User: The target is an HPt domain-containing protein from Bacillota, possibly just one domain of it: MVKRKMDIEAALSHLGGSKPLFDTLISGFYNQYSHVDDDIKKLLVTGNQEDARLLAHSIKGLSGNLGATELVEKSKALEVAIESDLNTKASDLKAFSKALNEVLEEIVRLLDEVDDAYEEWT

The starting design is an 89-residue minibinder: MTAAERRRARRDEDFGSSSPEEDAVVQLPKFAREFLRLLEEHVEEILEEGGGSEEALEQAPEIVYFVFGVLDFMAVAVAIRLRLAERQQ

Folding the sequences together gives this model.
């Protein structure tokens, strides 16, 4: 059994226990942010550091909503590195991308679990 | 069909010849409409089942704030991606 990367109970609790709201949130995150690390990289390369910072900030917030603690930490580190123009930006982006991919993989597993339960009933 | 297969089929259905930035602009309102529809249903359910209790009246606004916080973060992200696309012109 694979270790989960999200505190699902905390996220569900904030949604009043609504599984449909939670499923919609994780599906929306997956569909819209699968390549957000590439977007941040483009913004940095083209000199748009404030937009890169804001995008990292937004993923930090969304990660908090998902209960994805490691992605929150890596998003925060990346945001700080951009804001303060640290020489760690490239390594922080790499760590961010790894954490992002782990959350995306977990989302796929969560949504497949719902489908497996549904298929069993039908 | 697995969830992954459904998501792939849905993504393929959304692909015409639009750019990723244009897709994000179209997808955010669709997501928001569904998210807010589910929010309304769930809040009504809490208030009906809670019978107007203090717990239900405190919980419902917290869920509403959470949902709008999500939408705010997503809207900021879409706005940034649009600015990136516009600067490429």
């Amino acid at each position: 059994m694979v270790k989960r990367k999200m505190d699902i109970e905390a996220a569900l609790s904030h949604l009043g226990g609504s599984k449909p709201l939670f499923d919609t949130l994780i599906s929306g995150f997956y569909n819209q942010y699968s390549h957000v690390d590439d977007d941040i990289k483009k913004l940095l390369v083209t000199g748009n550091q404030e937009d890169a910072r804001l995008l990292a900030h937004s993923i930090k917030g969304l990660s908090g909503n998902l209960g994805a603690t490691e992605l929150v930490e890596k998003s925060k580190a990346l945001e700080v590195a951009i804001e303060s123009d640290l020489n760690t930006k490239a390594s922080d982006l790499k760590a961010f991308s790894k954490a992002l991919n782990e959350v995306l993989e977990e989302i796929v597993r969560l949504l497949d679990e719902v489908d497996d339960a549904y298929e069993e009933w039908t | 069909m697995t969830a992954a297969e459904r998501r792939r089929a849905r993504r393929d259905e959304d692909f015409g010849s639009s750019s990723p930035e244009e897709d994000a602009v179209v997808q955010l309102p669709k997501f928001a409409r569904e998210f807010l529809r589910l929010l309304e249903e769930h809040v009504e359910e809490i208030l009906e089942e809670g019978g107007g209790s203090e717990e239900a009246l405190e919980q419902a606004p917290e869920i509403v704030y959470f949902v709008f916080g999500v939408l705010d973060f997503m809207a900021v992200a879409v706005a940034i991606r649009l600015r990136l696309a516009e600067r490429q012109q």

How does it sit on the target?

Expert: The structures and effects on binding described here all come from calculation, not experiment. The binder's second helix lays Phe31, Phe35 and Leu38 along the target's Pro20 to Gly28 stretch, while its His42 hydrogen-bonds to the backbone of target Leu15 and Gly16.

The third helix runs from target Leu15, met by Ile63 and Phe66, past target Leu62 and Tyr33, met by Phe73, Met74 and Ala77, to target Leu55 and Leu43, met by Ile80 and Leu84. Binder Arg6, Arg81 and Arg83 form salt bridges with target Asp115, Asp39 and Asp51, respectively.

User: What does the binder mutation Phe31→Met do?

Expert: It is predicted to impair binding. Phe31 rests against target Thr24, Leu25 and Gly28, whereas methionine only grazes target Gly28 and Gln32. Binder Leu38 also loses target Thr24. Glycine leaves a flat patch on a helix, which a broad ring probably covers better than a flexible chain. The parent sequence, meaning the best design so far, keeps Phe31.

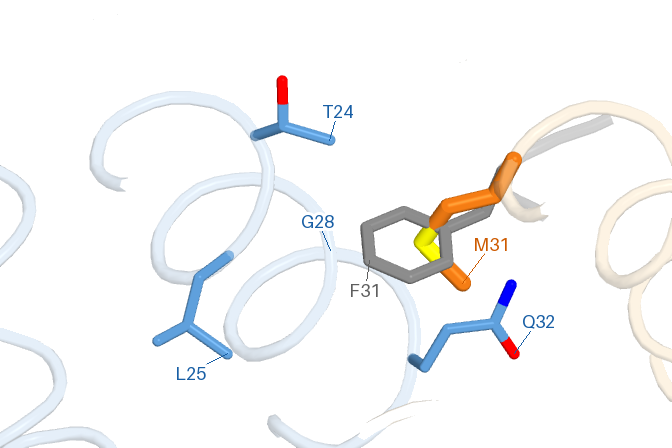
Phe31→Met near target Thr24, Leu25 and Gly28, with the old side chain gray, the new one orange and target residues blue. Throughout, dashed lines are the polar contacts of just the one model drawn; some don't hold up in repeat predictions, and the text doesn't count them.

User: And Phe73→Gln?

Expert: This mutant is expected to be a stronger binder. The ring lies against target Ser58, Gly61 and Leu62. Glutamine keeps the Leu62 contact, and its backbone hydrogen-bonds to target Tyr33 and Ser58. Binder Val70 gains target Leu62, and binder Met74 gains target Gly28. The slimmer side chain may let the helix settle better, even though binder Glu21 now nears the like-charged target Asp39. Gln73 joins the parent sequence.

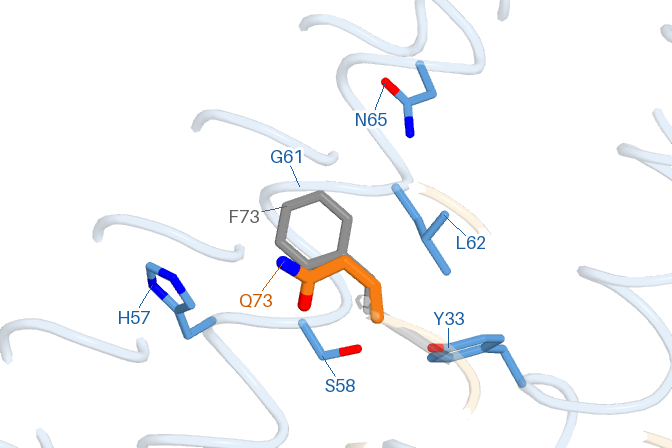
Phe73→Gln with target Tyr33, Ser58, Gly61 and Leu62.

User: What about Phe31→Leu, Phe66→Leu, Ile80→Asn and Leu84→Arg together?

Expert: They are predicted to destabilize the complex greatly, and no reliable binding arrangement emerges. Two rings are gone, and polar side chains replace those that meet target Leu54, Leu55 and Leu43. Lost hydrophobic contact is a plausible cause, but no single mutation can be blamed.

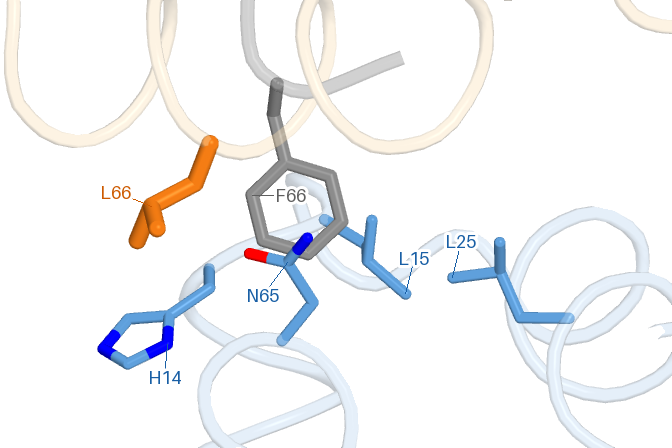
Phe66→Leu with target His14, Leu15, Leu25 and Asn65.

User: How do Arg7→Gln, Ala24→Met, His42→Ile and Phe66→Leu fare?

Expert: The modelled interaction gets weaker. Ile42 still touches target Ser18 and Leu21, but its side chain cannot make histidine's hydrogen bonds to the target backbone. Leu66 keeps most of the ring's contacts but misses target Leu25, and binder Gln73 loses its backbone hydrogen bonds. Neither Gln7 nor Met24 engages the target consistently. The missing polar contacts may explain the decline.

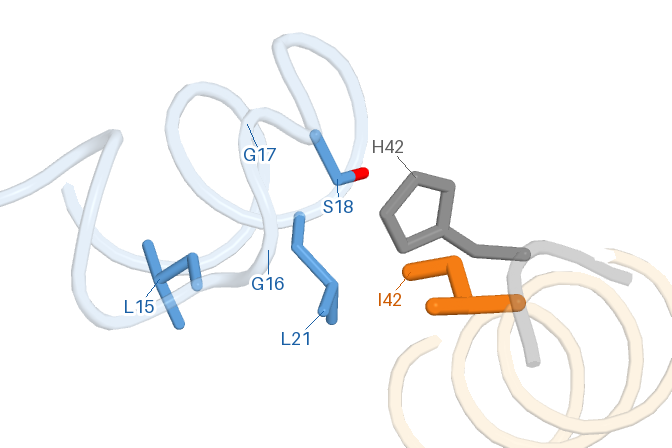
His42→Ile beside target Leu15, Gly16, Ser18 and Leu21.

User: What happens with Phe31→Arg, Leu39→Ser, Met74→Val and Leu84→Tyr?

Expert: The mutant is predicted to bind far more weakly. The binder moves on the target: Arg31 finds no lasting partner, and binder Phe35 loses target Leu21 and Leu25. Val74 trades target Gly28 and Leu62 for Gln32 and Tyr33, Tyr84 trades target Asp39 for Thr46, and Ser39 meets target Thr24. These new contacts apparently cannot make up for the lost aromatic packing.

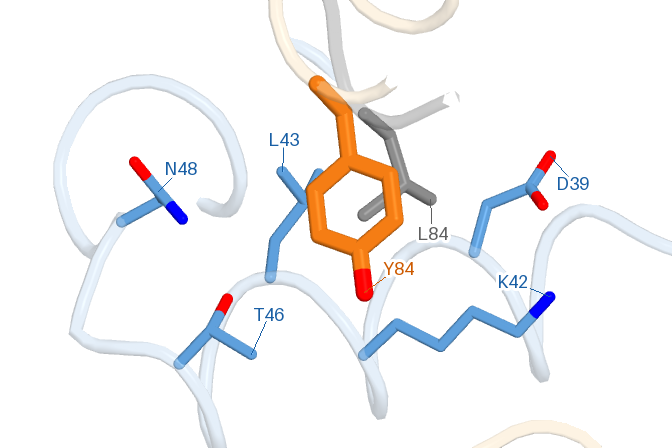
Leu84→Tyr near target Asp39, Lys42, Leu43 and Thr46.

User: And Glu5→Gln, Phe31→Tyr, Phe66→Met and Ile80→Phe?

Expert: This set is predicted to impair binding severely, leaving the binder's placement uncertain. Glu5 has no regular target contact to lose, but the other positions are all in the interface. An added hydroxyl at 31 or a bulky ring at 80 might fit poorly, though there are no dependable new contacts to check.

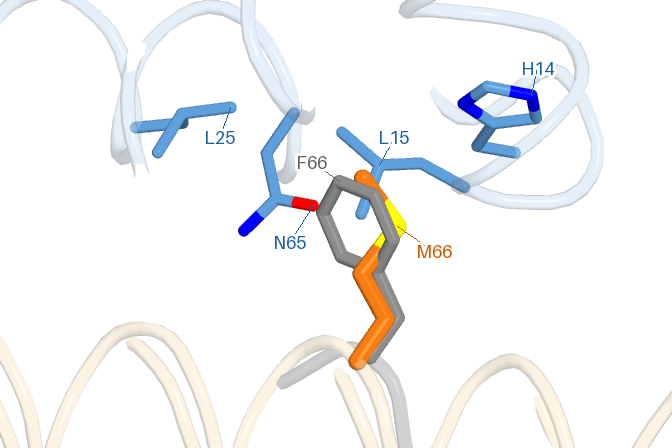
Phe66→Met with target His14, Leu15, Leu25 and Asn65.

User: What does Phe15→Pro do alone?

Expert: Predicted binding is essentially unchanged. This binder position lies in a loop, where proline is often tolerated, and neither side chain holds a contact with the target. The parent sequence keeps Phe15.

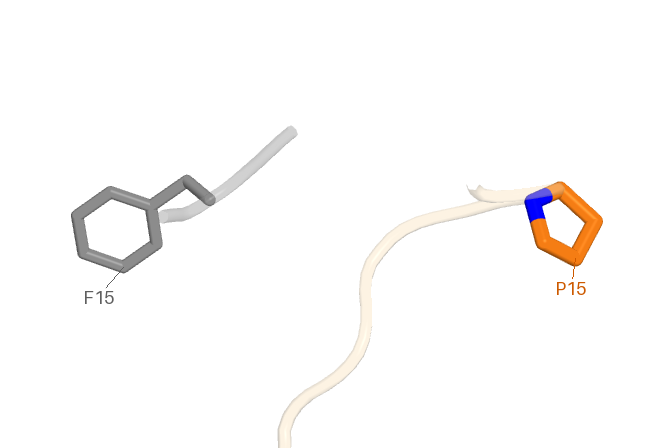
Phe15→Pro, with the old binder laid onto the new pose and no target residue close enough to draw.

User: How about Phe31→Met, Leu38→Met, Ile63→Val and Arg87→Gln?

Expert: Expect a much weaker binder. Met31 contacts only target Gly28, Met38 loses target Thr24, and the shorter Val63 keeps target Leu15 but loses Gly16. Gln87 turns a contact with target Asn48 into a hydrogen bond, which seems too little to offset the thinner packing. Phe31→Met is unfavorable alone, and the others may add to its cost.

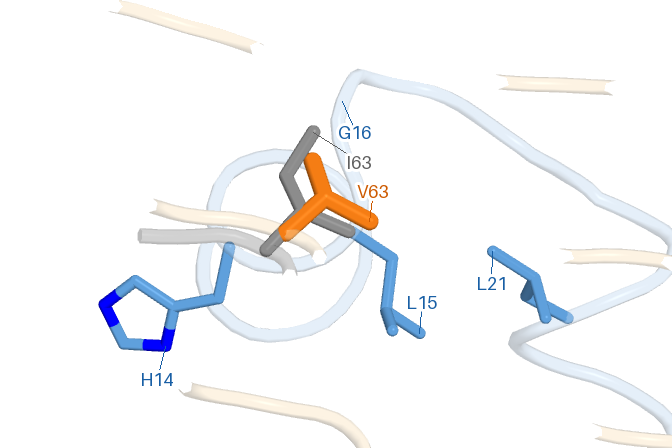
Ile63→Val near target Leu15 and Gly16.

User: What about Ala24→Val, Leu38→Ala, Phe66→Pro and Ile80→Val?

Expert: The modelled interaction gets much weaker. Val80 retains target Asp51, Leu54 and Leu55, but Ala38 loses target Thr24, Pro66 keeps only target His14, and Val24 has no stable partner. Binder His42 also loses target Leu21 and its hydrogen bond to Leu15. Proline cannot donate a backbone hydrogen bond and may distort the third helix, although its effect is not isolated.

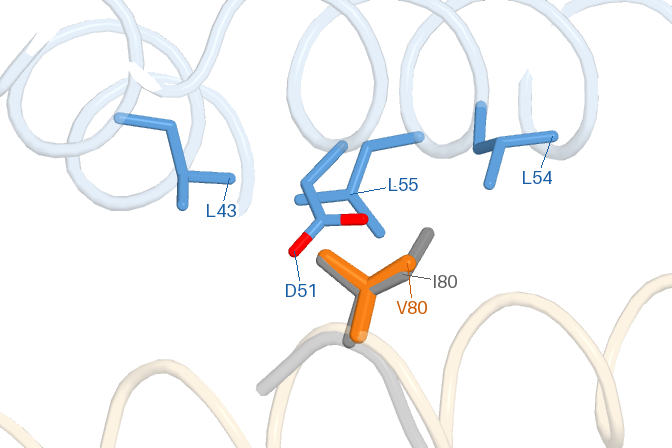
Ile80→Val with target Asp51, Leu54 and Leu55.

User: And Ala3→Arg, Asp14→Lys, Phe15→Pro and Ala77→Asp?

Expert: Together they are predicted to stabilize the complex. Ala77 simply touches target Tyr33, while aspartate hydrogen-bonds to target Tyr33 and Ser58 and also contacts Leu55. A carboxylate is a natural partner for those hydroxyl groups. Binder Gln73 gives up its bond to Tyr33, and binder His42 and Val70 lose contact with target Gly16 and Asn65, respectively.

Arg3 only brushes target Asp115, and Lys14 and Pro15 make no persistent contact. Asp77 is thus the likeliest contributor, though it is not tested alone. All four mutations enter the parent sequence.

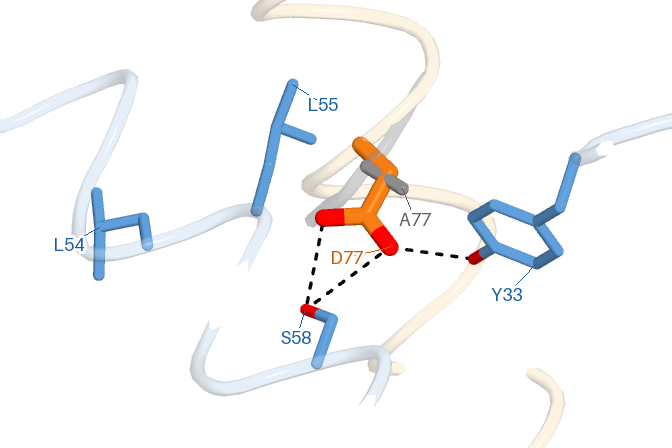
Ala77→Asp with target Tyr33, Leu55 and Ser58.

User: What comes of Ala24→Ile, Gln27→Ser, Phe31→Asn and Met74→Ala?

Expert: They are predicted to impair binding greatly, with no trustworthy model of the complex. In the parent sequence, Ala24 and Gln27 only skim target Gln32, but Phe31 and Met74 both cover target Gly28. Shrinking both could leave that patch bare.

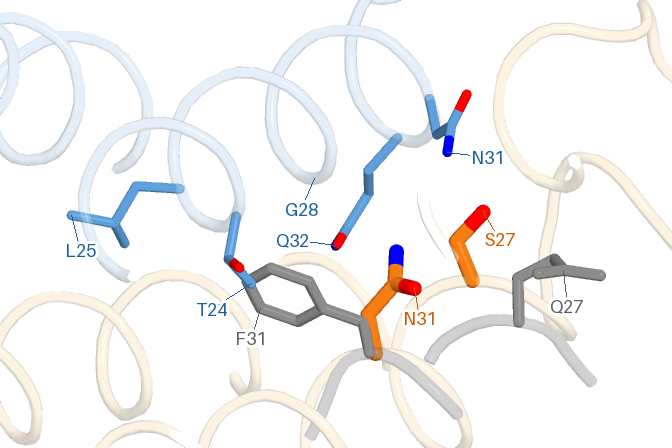
Phe31→Asn and Gln27→Ser near target Thr24, Leu25, Gly28 and Gln32.

User: And Arg10→Leu, Ala24→Asp, Phe66→Trp and Arg81→Asp?

Expert: This mutant is predicted to bind far more weakly, and its position on the target is unresolved. In the parent sequence, Arg10 pairs with target Asp112, while Arg81 pairs with target Asp39 and hydrogen-bonds to the backbone of target Gln32. Both salt bridges become impossible, and Asp81 could repel Asp39. Tryptophan's bulk might also matter.

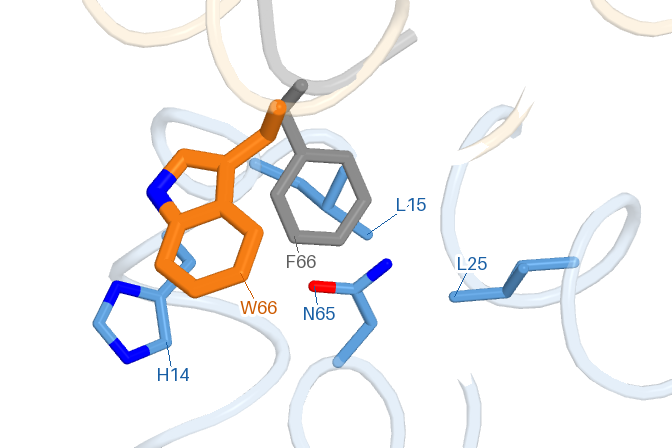
Phe66→Trp with target His14, Leu15, Leu25 and Asn65.

User: How do Ala24→Leu, Phe31→Asn, Phe66→Tyr and Ile80→Asn do?

Expert: They are predicted to destabilize the complex severely, again without a credible bound arrangement. Asparagine at 31 and 80 would put polar amides where hydrophobic side chains meet target Leu25, Leu54 and Leu55. That may be costly, but it leaves the effects of Leu24 and Tyr66 unknown.

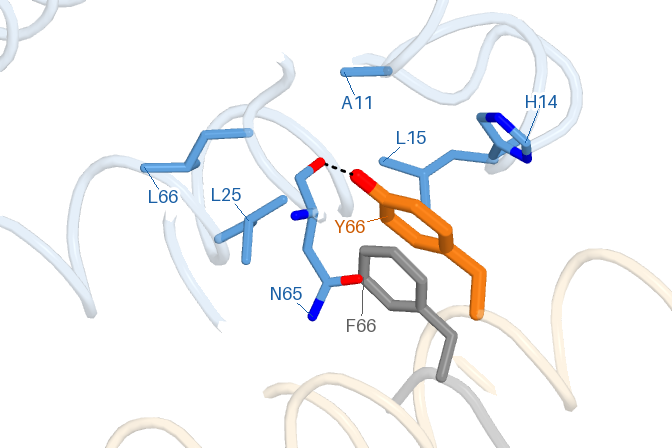
Phe66→Tyr near target His14, Leu15, Leu25 and Asn65.

User: What about Gln59→Lys?

Expert: The modelled interaction stays about as strong. Glutamine lightly touches target Gly16, while lysine hydrogen-bonds to the backbone of target Ser13. A bond at the interface's edge may gain little over bonding to water. The mutation is not carried forward.

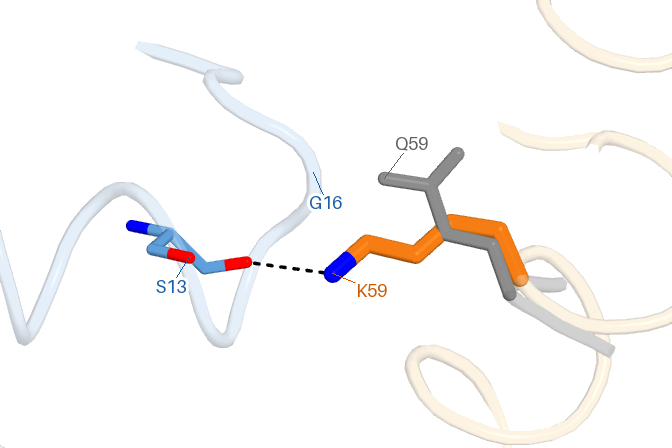
Gln59→Lys beside target Ser13 and Gly16.

User: And Phe66→Val?

Expert: It makes little difference to predicted binding. Phenylalanine lies against target His14, Leu15, Leu25 and Asn65, whereas valine misses Leu25 and only grazes the rest. Binder His42 also loses its bond to target Leu15. The contacts do not explain this tolerance, but it cautions against blaming the missing ring for earlier losses. The parent sequence keeps Phe66.

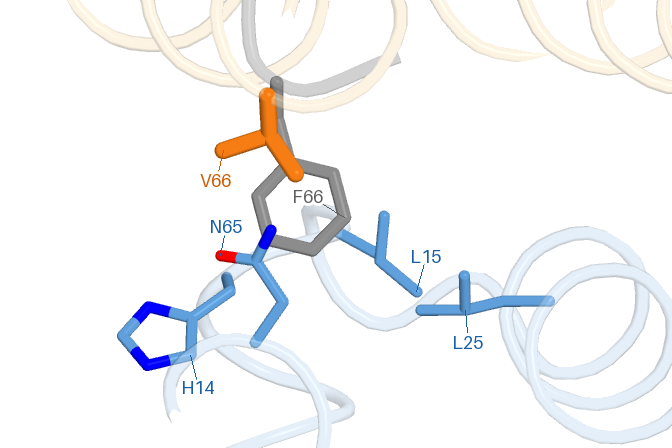
Phe66→Val with target His14, Leu15, Leu25 and Asn65.

User: What does Met74→Phe do?

Expert: The mutant is expected to be a much weaker binder. The ring keeps methionine's contacts with target Gly28 and Tyr33 and adds Leu62, but binder Phe31 loses target Leu25. A rigid ring may crowd a space that flexible methionine fits, disturbing its neighbor.

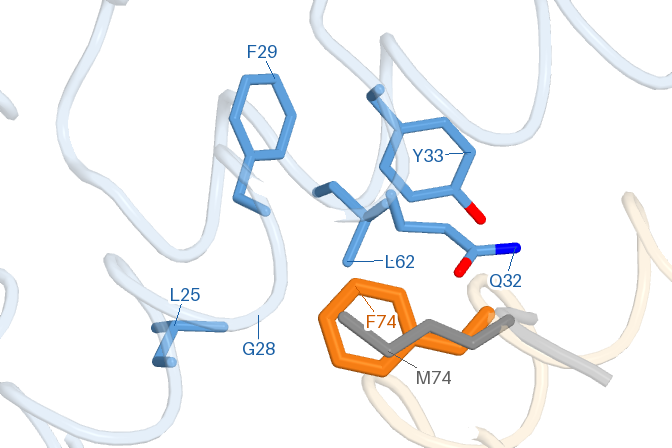
Met74→Phe among target Leu25, Gly28, Tyr33 and Leu62.

User: Which design comes out best, and what does this target want?

Expert: The best predicted design carries Ala3→Arg, Asp14→Lys, Phe15→Pro, Phe73→Gln and Ala77→Asp, and its interface is modelled with confidence: MTRAERRRARRDEKPGSSSPEEDAVVQLPKFAREFLRLLEEHVEEILEEGGGSEEALEQAPEIVYFVFGVLDQMAVDVAIRLRLAERQQ

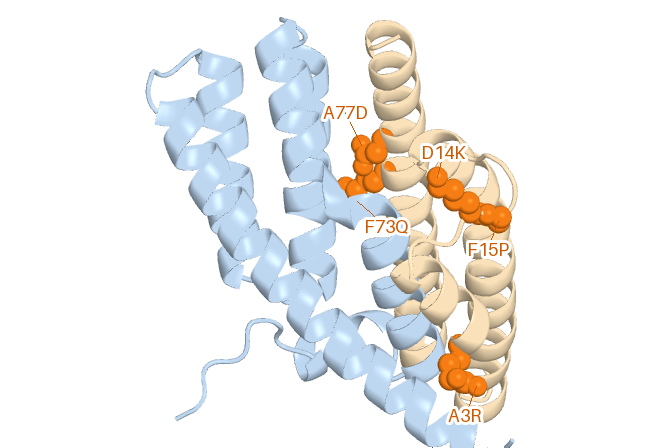
The final complex, with the target pale blue, the binder pale orange and side chains that differ from the start as orange spheres.

The predictions favor hydrophobic cover around target Leu21, Leu25 and Gly28, supplied by binder Phe31, Phe35, Leu38 and Met74. Single mutations support the ring at 31 and the flexible chain at 74. Near target Tyr33 and Ser58, they favor polar residues: Gln73 and, less certainly, Asp77.

The favored design also keeps His42 against the target's loop backbone, Ile80 and Leu84 against target leucines, and arginines at 6, 10, 81 and 83 opposite target aspartates, though none of these is tested alone. Binder positions 15, 59 and 66 show some tolerance. The predictions argue against replacing Phe31 or putting a ring at 74 and, more tentatively, against polar residues at 80, a negative charge at 81 or proline within the third helix.